The binder covers a largely helical surface of its target, a MarR family DNA-binding transcriptional regulator from Propionispira. Aromatic and aliphatic side chains lie there among polar groups and a stretch of loop. The binder is an 82-residue minibinder that presents three helices to this surface.

Target sequence: MEYVDRKELSARFIDSFHAFNSNFFQKINYPIAANHWISLCILDSYGPLTATALGNHLSISKQQVLQIINKLCKDGYISRQTALSDRRYKNITLTEKGHKIIMNEIRLLTLVFENKIDILTDLELTKFDEAIKTFVPLFEKIYIINKEPT

Starting binder: SVEGARRAFLQFFFAFNIIFKENEDSDDDDLISQLLRLLNIFLKKLKHKFGDDKDEETKRKVRLYAFFMFFFYFAFVEFRRR

All structures and outcomes here are computed rather than measured, with each mutant's effect inferred from how a model rates its predicted interface. Each mutant is built on, and compared with, the working design, meaning the best one so far.

## Two amides on helix 1

What happens when the binder takes Q11L and N17M? It is predicted to bind far worse, with no reliable pose. Binder Gln11 packed against target Trp37, Cys41 and Ile102 and hydrogen-bonded to Asp44, while binder Asn17 bonded to target Asn21. Neither new side chain can replace those bonds, a plausible cause of the loss.

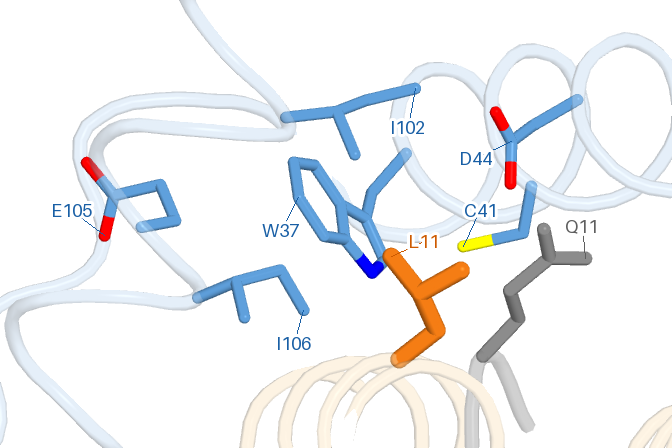
Q11L near target Trp37, Cys41 and Asp44, with the old side chain gray, the new one orange and target residues blue. In every panel, a dashed line is a polar contact in that particular model; the discussion ignores those that don't recur across predictions.

## Charge at positions 10 and 21

How do L10D and K21R fare? The result is a predicted loss. Binder Arg21 gains backbone hydrogen bonds to target Ile28, Tyr30 and Ile32, but binder Asn17 loses its contacts. Binder Asp10 bonds to target Thr110 and gives up leucine's packing on Leu109. Its charge, still against target Ile106, may be costly.

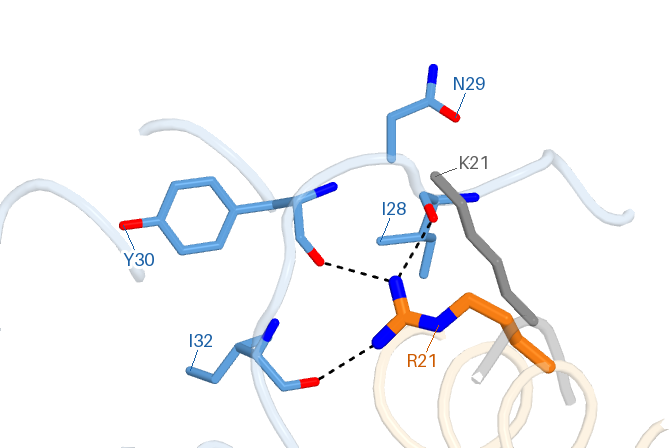
K21R beside target Ile28, Tyr30 and Ile32.

## Arginine and valine

Can Q11R and N17V stand in for the two amides? The mutant is predicted to bind much worse and finds no dependable placement. Arginine could in principle pair with target Asp44, but may be too long for this site. Valine cannot keep the bond to target Asn21.

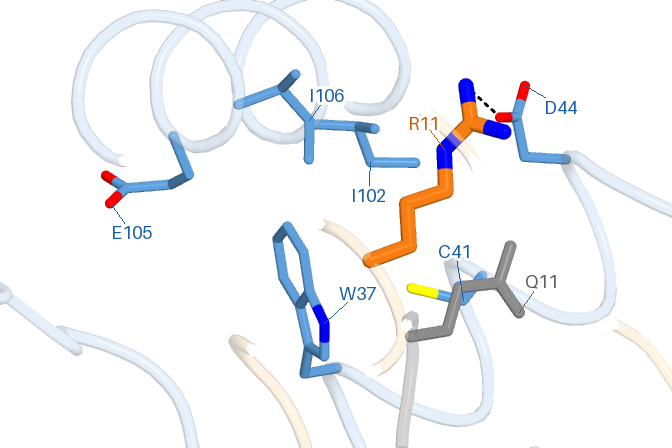
Q11R among target Trp37, Cys41, Asp44 and Ile102.

## Two charged side chains

What follows from E22L with R82Q? A large predicted loss, with the pose left uncertain. Binder Glu22 hydrogen-bonded to the backbone of target Ala34, and binder Arg82 formed a salt bridge with target Asp15. Leucine and glutamine cannot reproduce these respective interactions, and either loss could matter.

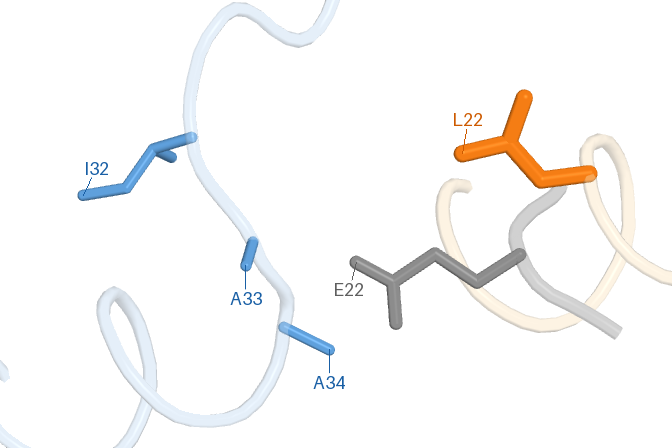
E22L near target Ala33 and Ala34, with the mutant laid onto the earlier pose.

## Positions 18 and 68

Where do I18Q and F68L lead? To worse predicted binding. Binder Leu68 keeps phenylalanine's partners, target Phe17 and Phe139. Binder Gln18 gains a backbone bond to target Ile32 but loses isoleucine's packing on Trp37, and binder Gln11 lets go of target Asp44. Position 18 seems the likelier cause, though it is not tested alone.

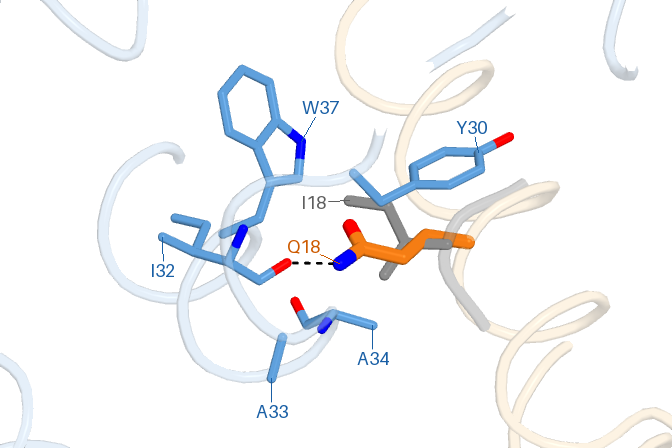
I18Q beside target Tyr30, Ile32, Ala34 and Trp37.

## Helices 2 and 3

What about F42N and R63Q? Predicted binding falls sharply, and no trustworthy pose emerges. Binder Phe42 lay against target Cys41, and binder Arg63 against target Tyr143. Both replacements are smaller, and asparagine is a poor substitute for a hydrophobic ring, which may explain the fall.

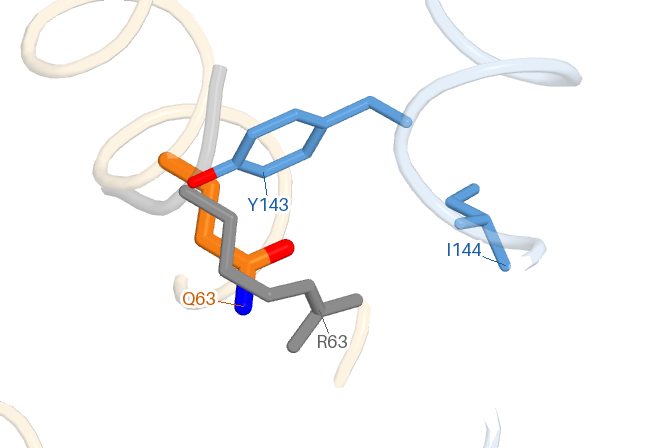
R63Q near target Tyr143 and Ile144, with the mutant superposed on the earlier pose.

## Positions 20 and 22

How does the binder respond to F20H and E22I? It is predicted to bind worse. Binder His20, like the phenylalanine before it, only grazes the target, and binder Ile22 cannot bond to the target's Ala34 backbone. The pose shifts, and binder Asn17 and Arg37 lose hydrogen bonds too. Both mutants lacking Glu22 lose, suggesting that its bond helps hold the binder in place.

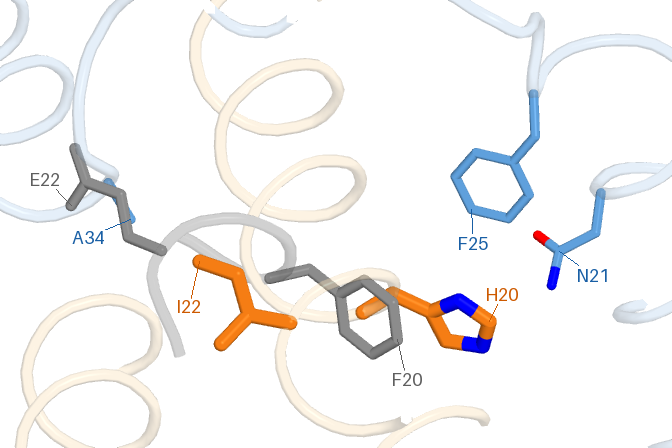
E22I and F20H near target Asn21, Phe25 and Ala34, with the old binder laid onto the new pose.

## An acid and a ring

What do Q11D and I18F do together? They bring a large predicted loss and no credible pose. Aspartate would put negative charge near target Asp44, while phenylalanine may crowd target Tyr30 and Trp37. Three different replacements of binder Gln11 have now fared badly, though always with a second swap.

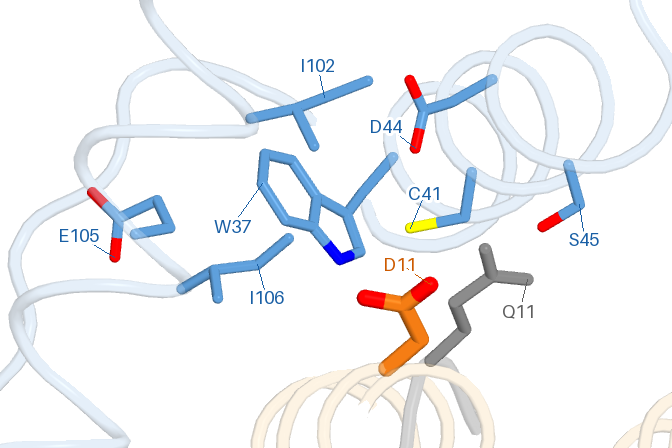
Q11D surrounded by target Trp37, Cys41, Asp44 and Ile102.

## One oxygen at each site

Do changes as small as N17D and F76Y matter? Yes, the mutant is predicted to bind worse. The pose moves, and binder Asp17 rests on target Phe25, without asparagine's contacts to Asn21 and Tyr30. Binder Tyr76 loses phenylalanine's contact with target His18. Aspartate lacks the amide's hydrogen-bond donor, which may be what position 17 needs.

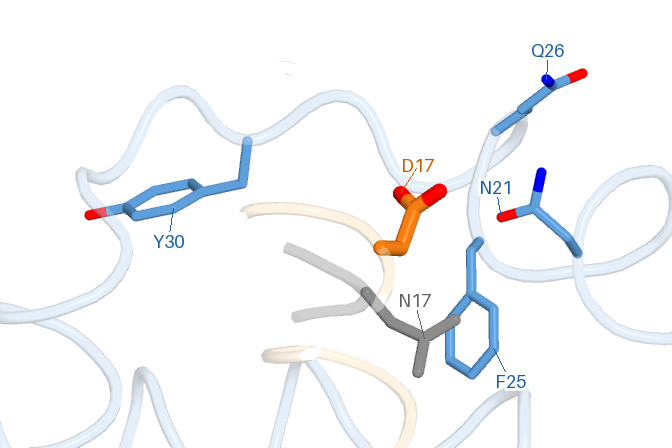
N17D among target Asn21, Phe25, Gln26 and Tyr30.

## Positive charge on helix 3

What comes of A66K and F70R? A predicted gain, so this mutant becomes the working design. Binder Ala66 only brushed target Tyr143, Phe70 had no lasting target contact, and neither new residue has one. Binder Phe72 even loses its contact with target Asn21. The contacts do not explain the gain.

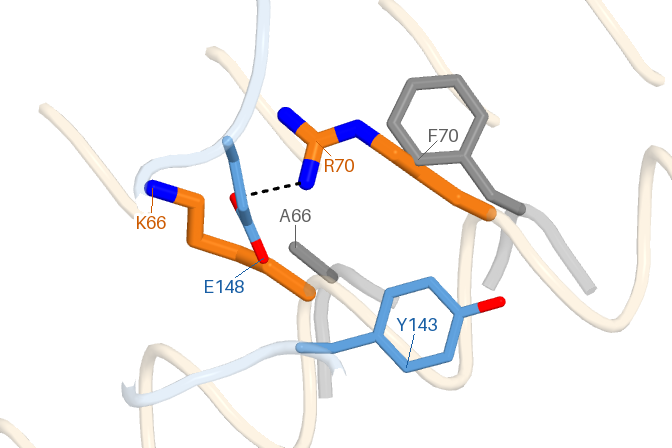
F70R and A66K, shown with target Tyr143 and Glu148.

## Methionine and tryptophan

How does the working design take K45M and F79W? It is predicted to bind better, and both swaps are carried forward. Binder Met45 gives up lysine's hydrogen bond to target Ser45 but packs on Ile42 as well as Cys41 and Ser45. Binder Trp79 keeps target His18 and also reaches Ile14. Elsewhere, binder Asn17 and Lys21 gain bonds to target Gln26, while a few packing contacts lapse. Wider hydrophobic coverage at the swapped sites plausibly helps, though their shares cannot be separated.

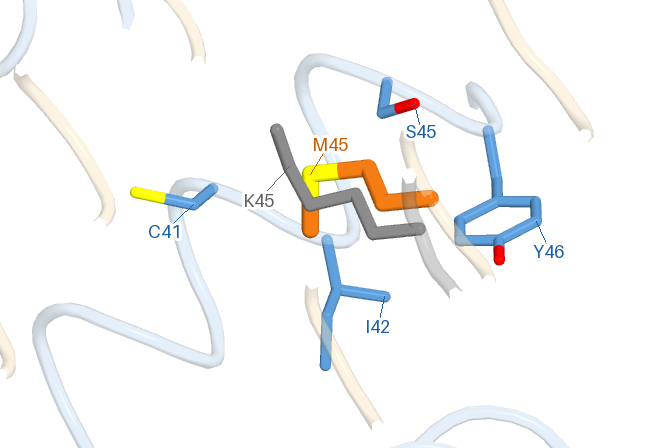
K45M against target Cys41, Ile42 and Ser45.

## Trading rings and branches

What is the effect of I18W with F72I? Predicted binding gets worse. Binder Trp18 adds contacts with target Pro31 and Ile32, and binder Ile72 still meets target Phe17. However, binder Asn17, Phe20 and Lys21 all lose target Gln26. The bulky ring may disturb the fit along this loop, so touching more residues need not help.

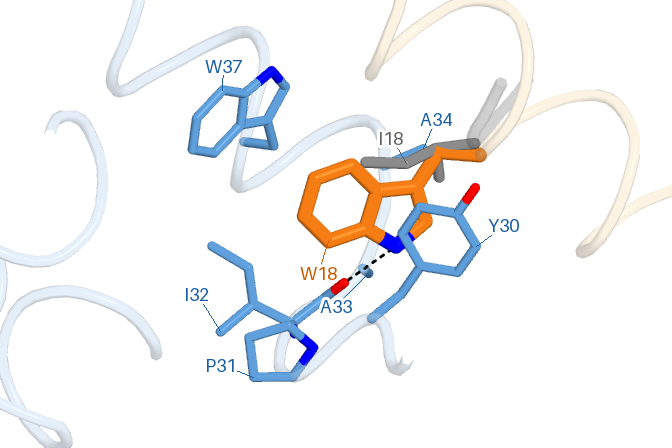
I18W beside target Tyr30, Pro31, Ile32 and Trp37.

## Positions 49 and 71

Do K49R and F71L make a difference? Predicted binding is about the same, and the working design stays. Binder Arg49, like lysine, merely skims target Asp44 and Ser45. Binder Leu71 keeps target Phe13 and adds Phe139, so an aromatic ring seems unnecessary here.

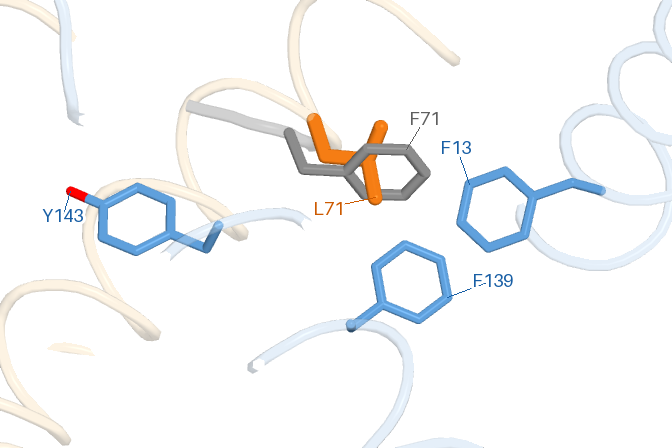
F71L near target Phe13, Phe139 and Tyr143.

## Neighboring leucines

And if F71L is paired with F72L? There is no clear predicted change, and neither swap is kept. Binder Leu71 again meets target Phe13 and Phe139, while binder Leu72 retains target Phe17. This aromatic patch appears to accept leucine about as readily as phenylalanine.

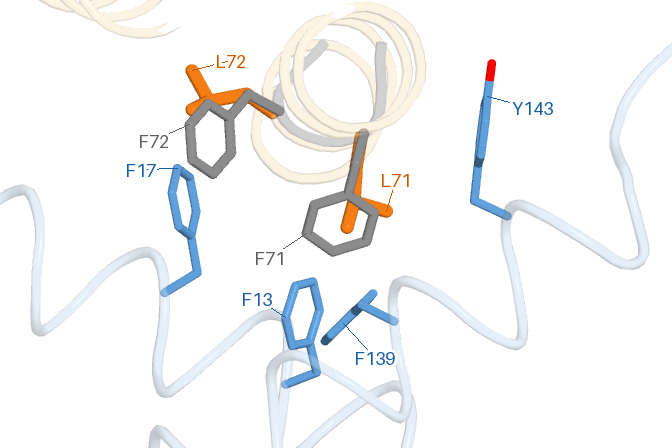
F71L and F72L facing target Phe13, Phe17 and Phe139.

## Positions 15 and 20

What do A15K and F20N bring? The mutant is predicted to bind far worse, with no convincing pose. Binder Ala15 sat just within reach of target Trp37 and Ile38, where a long, charged lysine may not fit. Asparagine also removes the ring that binder Phe20 laid on target Gln26.

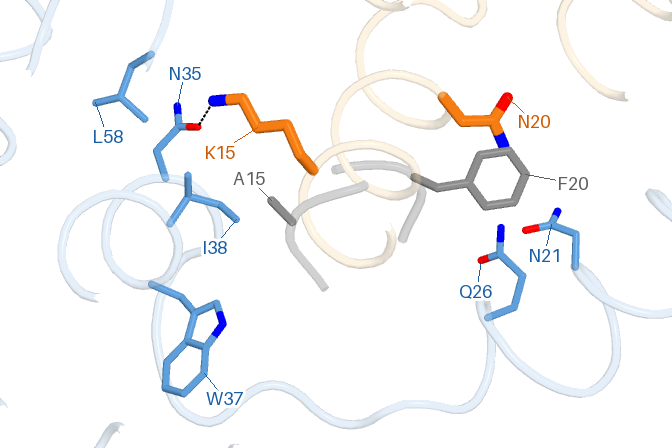
A15K and F20N near target Gln26, Trp37 and Ile38.

## Alanine and leucine on helix 1

How do G4A and F20L compare? Predicted binding holds level, leaving the working design in place. Binder position 4 has no stable target contact either way, and binder Leu20 preserves the packing on target Gln26. Histidine and asparagine both appeared in losing mutants, so position 20 may prefer a nonpolar side chain.

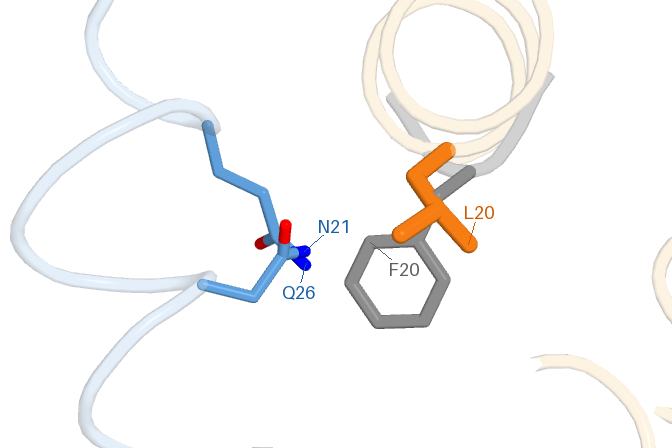
F20L beside target Asn21 and Gln26.

## Smaller side chains on helix 3

What does F71L do alongside F74A? Predicted binding is essentially unchanged, so these swaps are not adopted. Binder Leu71 touches target Phe13, Phe17 and Phe139. Binder position 74 makes no steady target contact before or after, which probably makes its ring dispensable.

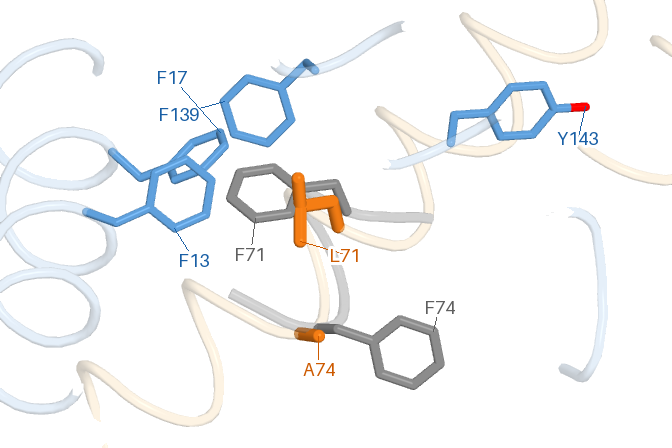
F71L and F74A, shown with target Phe13, Phe17 and Phe139.

## What this target wants

The best design carries K45M, A66K, F70R and F79W, and is predicted to bind far better than the starting binder.

Final binder: SVEGARRAFLQFFFAFNIIFKENEDSDDDDLISQLLRLLNIFLKMLKHKFGDDKDEETKRKVRLYKFFMRFFYFAFVEWRRR

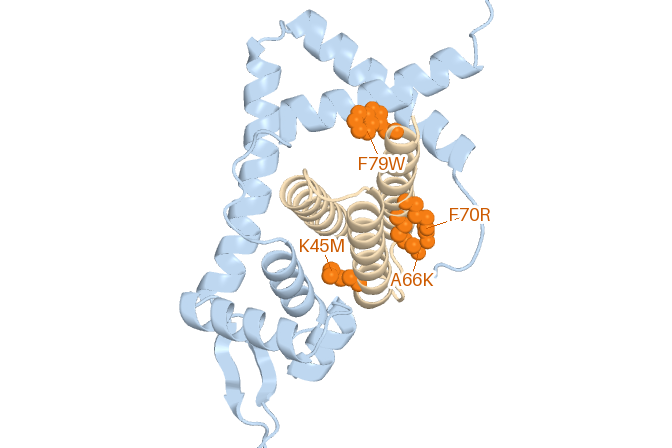
The final complex, with the target pale blue, the binder pale orange and the changed side chains as orange spheres.

Every mutant paired two swaps, so preferences at single positions remain inferences. On binder helix 1, the predictions favor neutral amides at 11 and 17, bonding to target Asp44 and Asn21, and Glu22 for the target's Ala34 backbone. They also favor retaining the binder's hydrophobic Leu10, small Ala15, medium-sized Ile18 against target Tyr30 and Trp37, and phenylalanine or leucine at 20.

On helix 2, they favor binder Phe42 and Met45 over the patch around target Cys41. On helix 3, binder positions 71 and 72 accept phenylalanine or leucine against the target's aromatic rings, while Trp79 spans target Ile14 and His18. Binder Arg82 supplies a salt bridge to target Asp15, and Lys66 with Arg70 is favored without an evident contact.

The predictions argue against replacing helix 1's hydrogen-bonding side chains with hydrophobic ones, putting charge at binder positions 10, 11, 15 or 17, and forcing a large ring into position 18.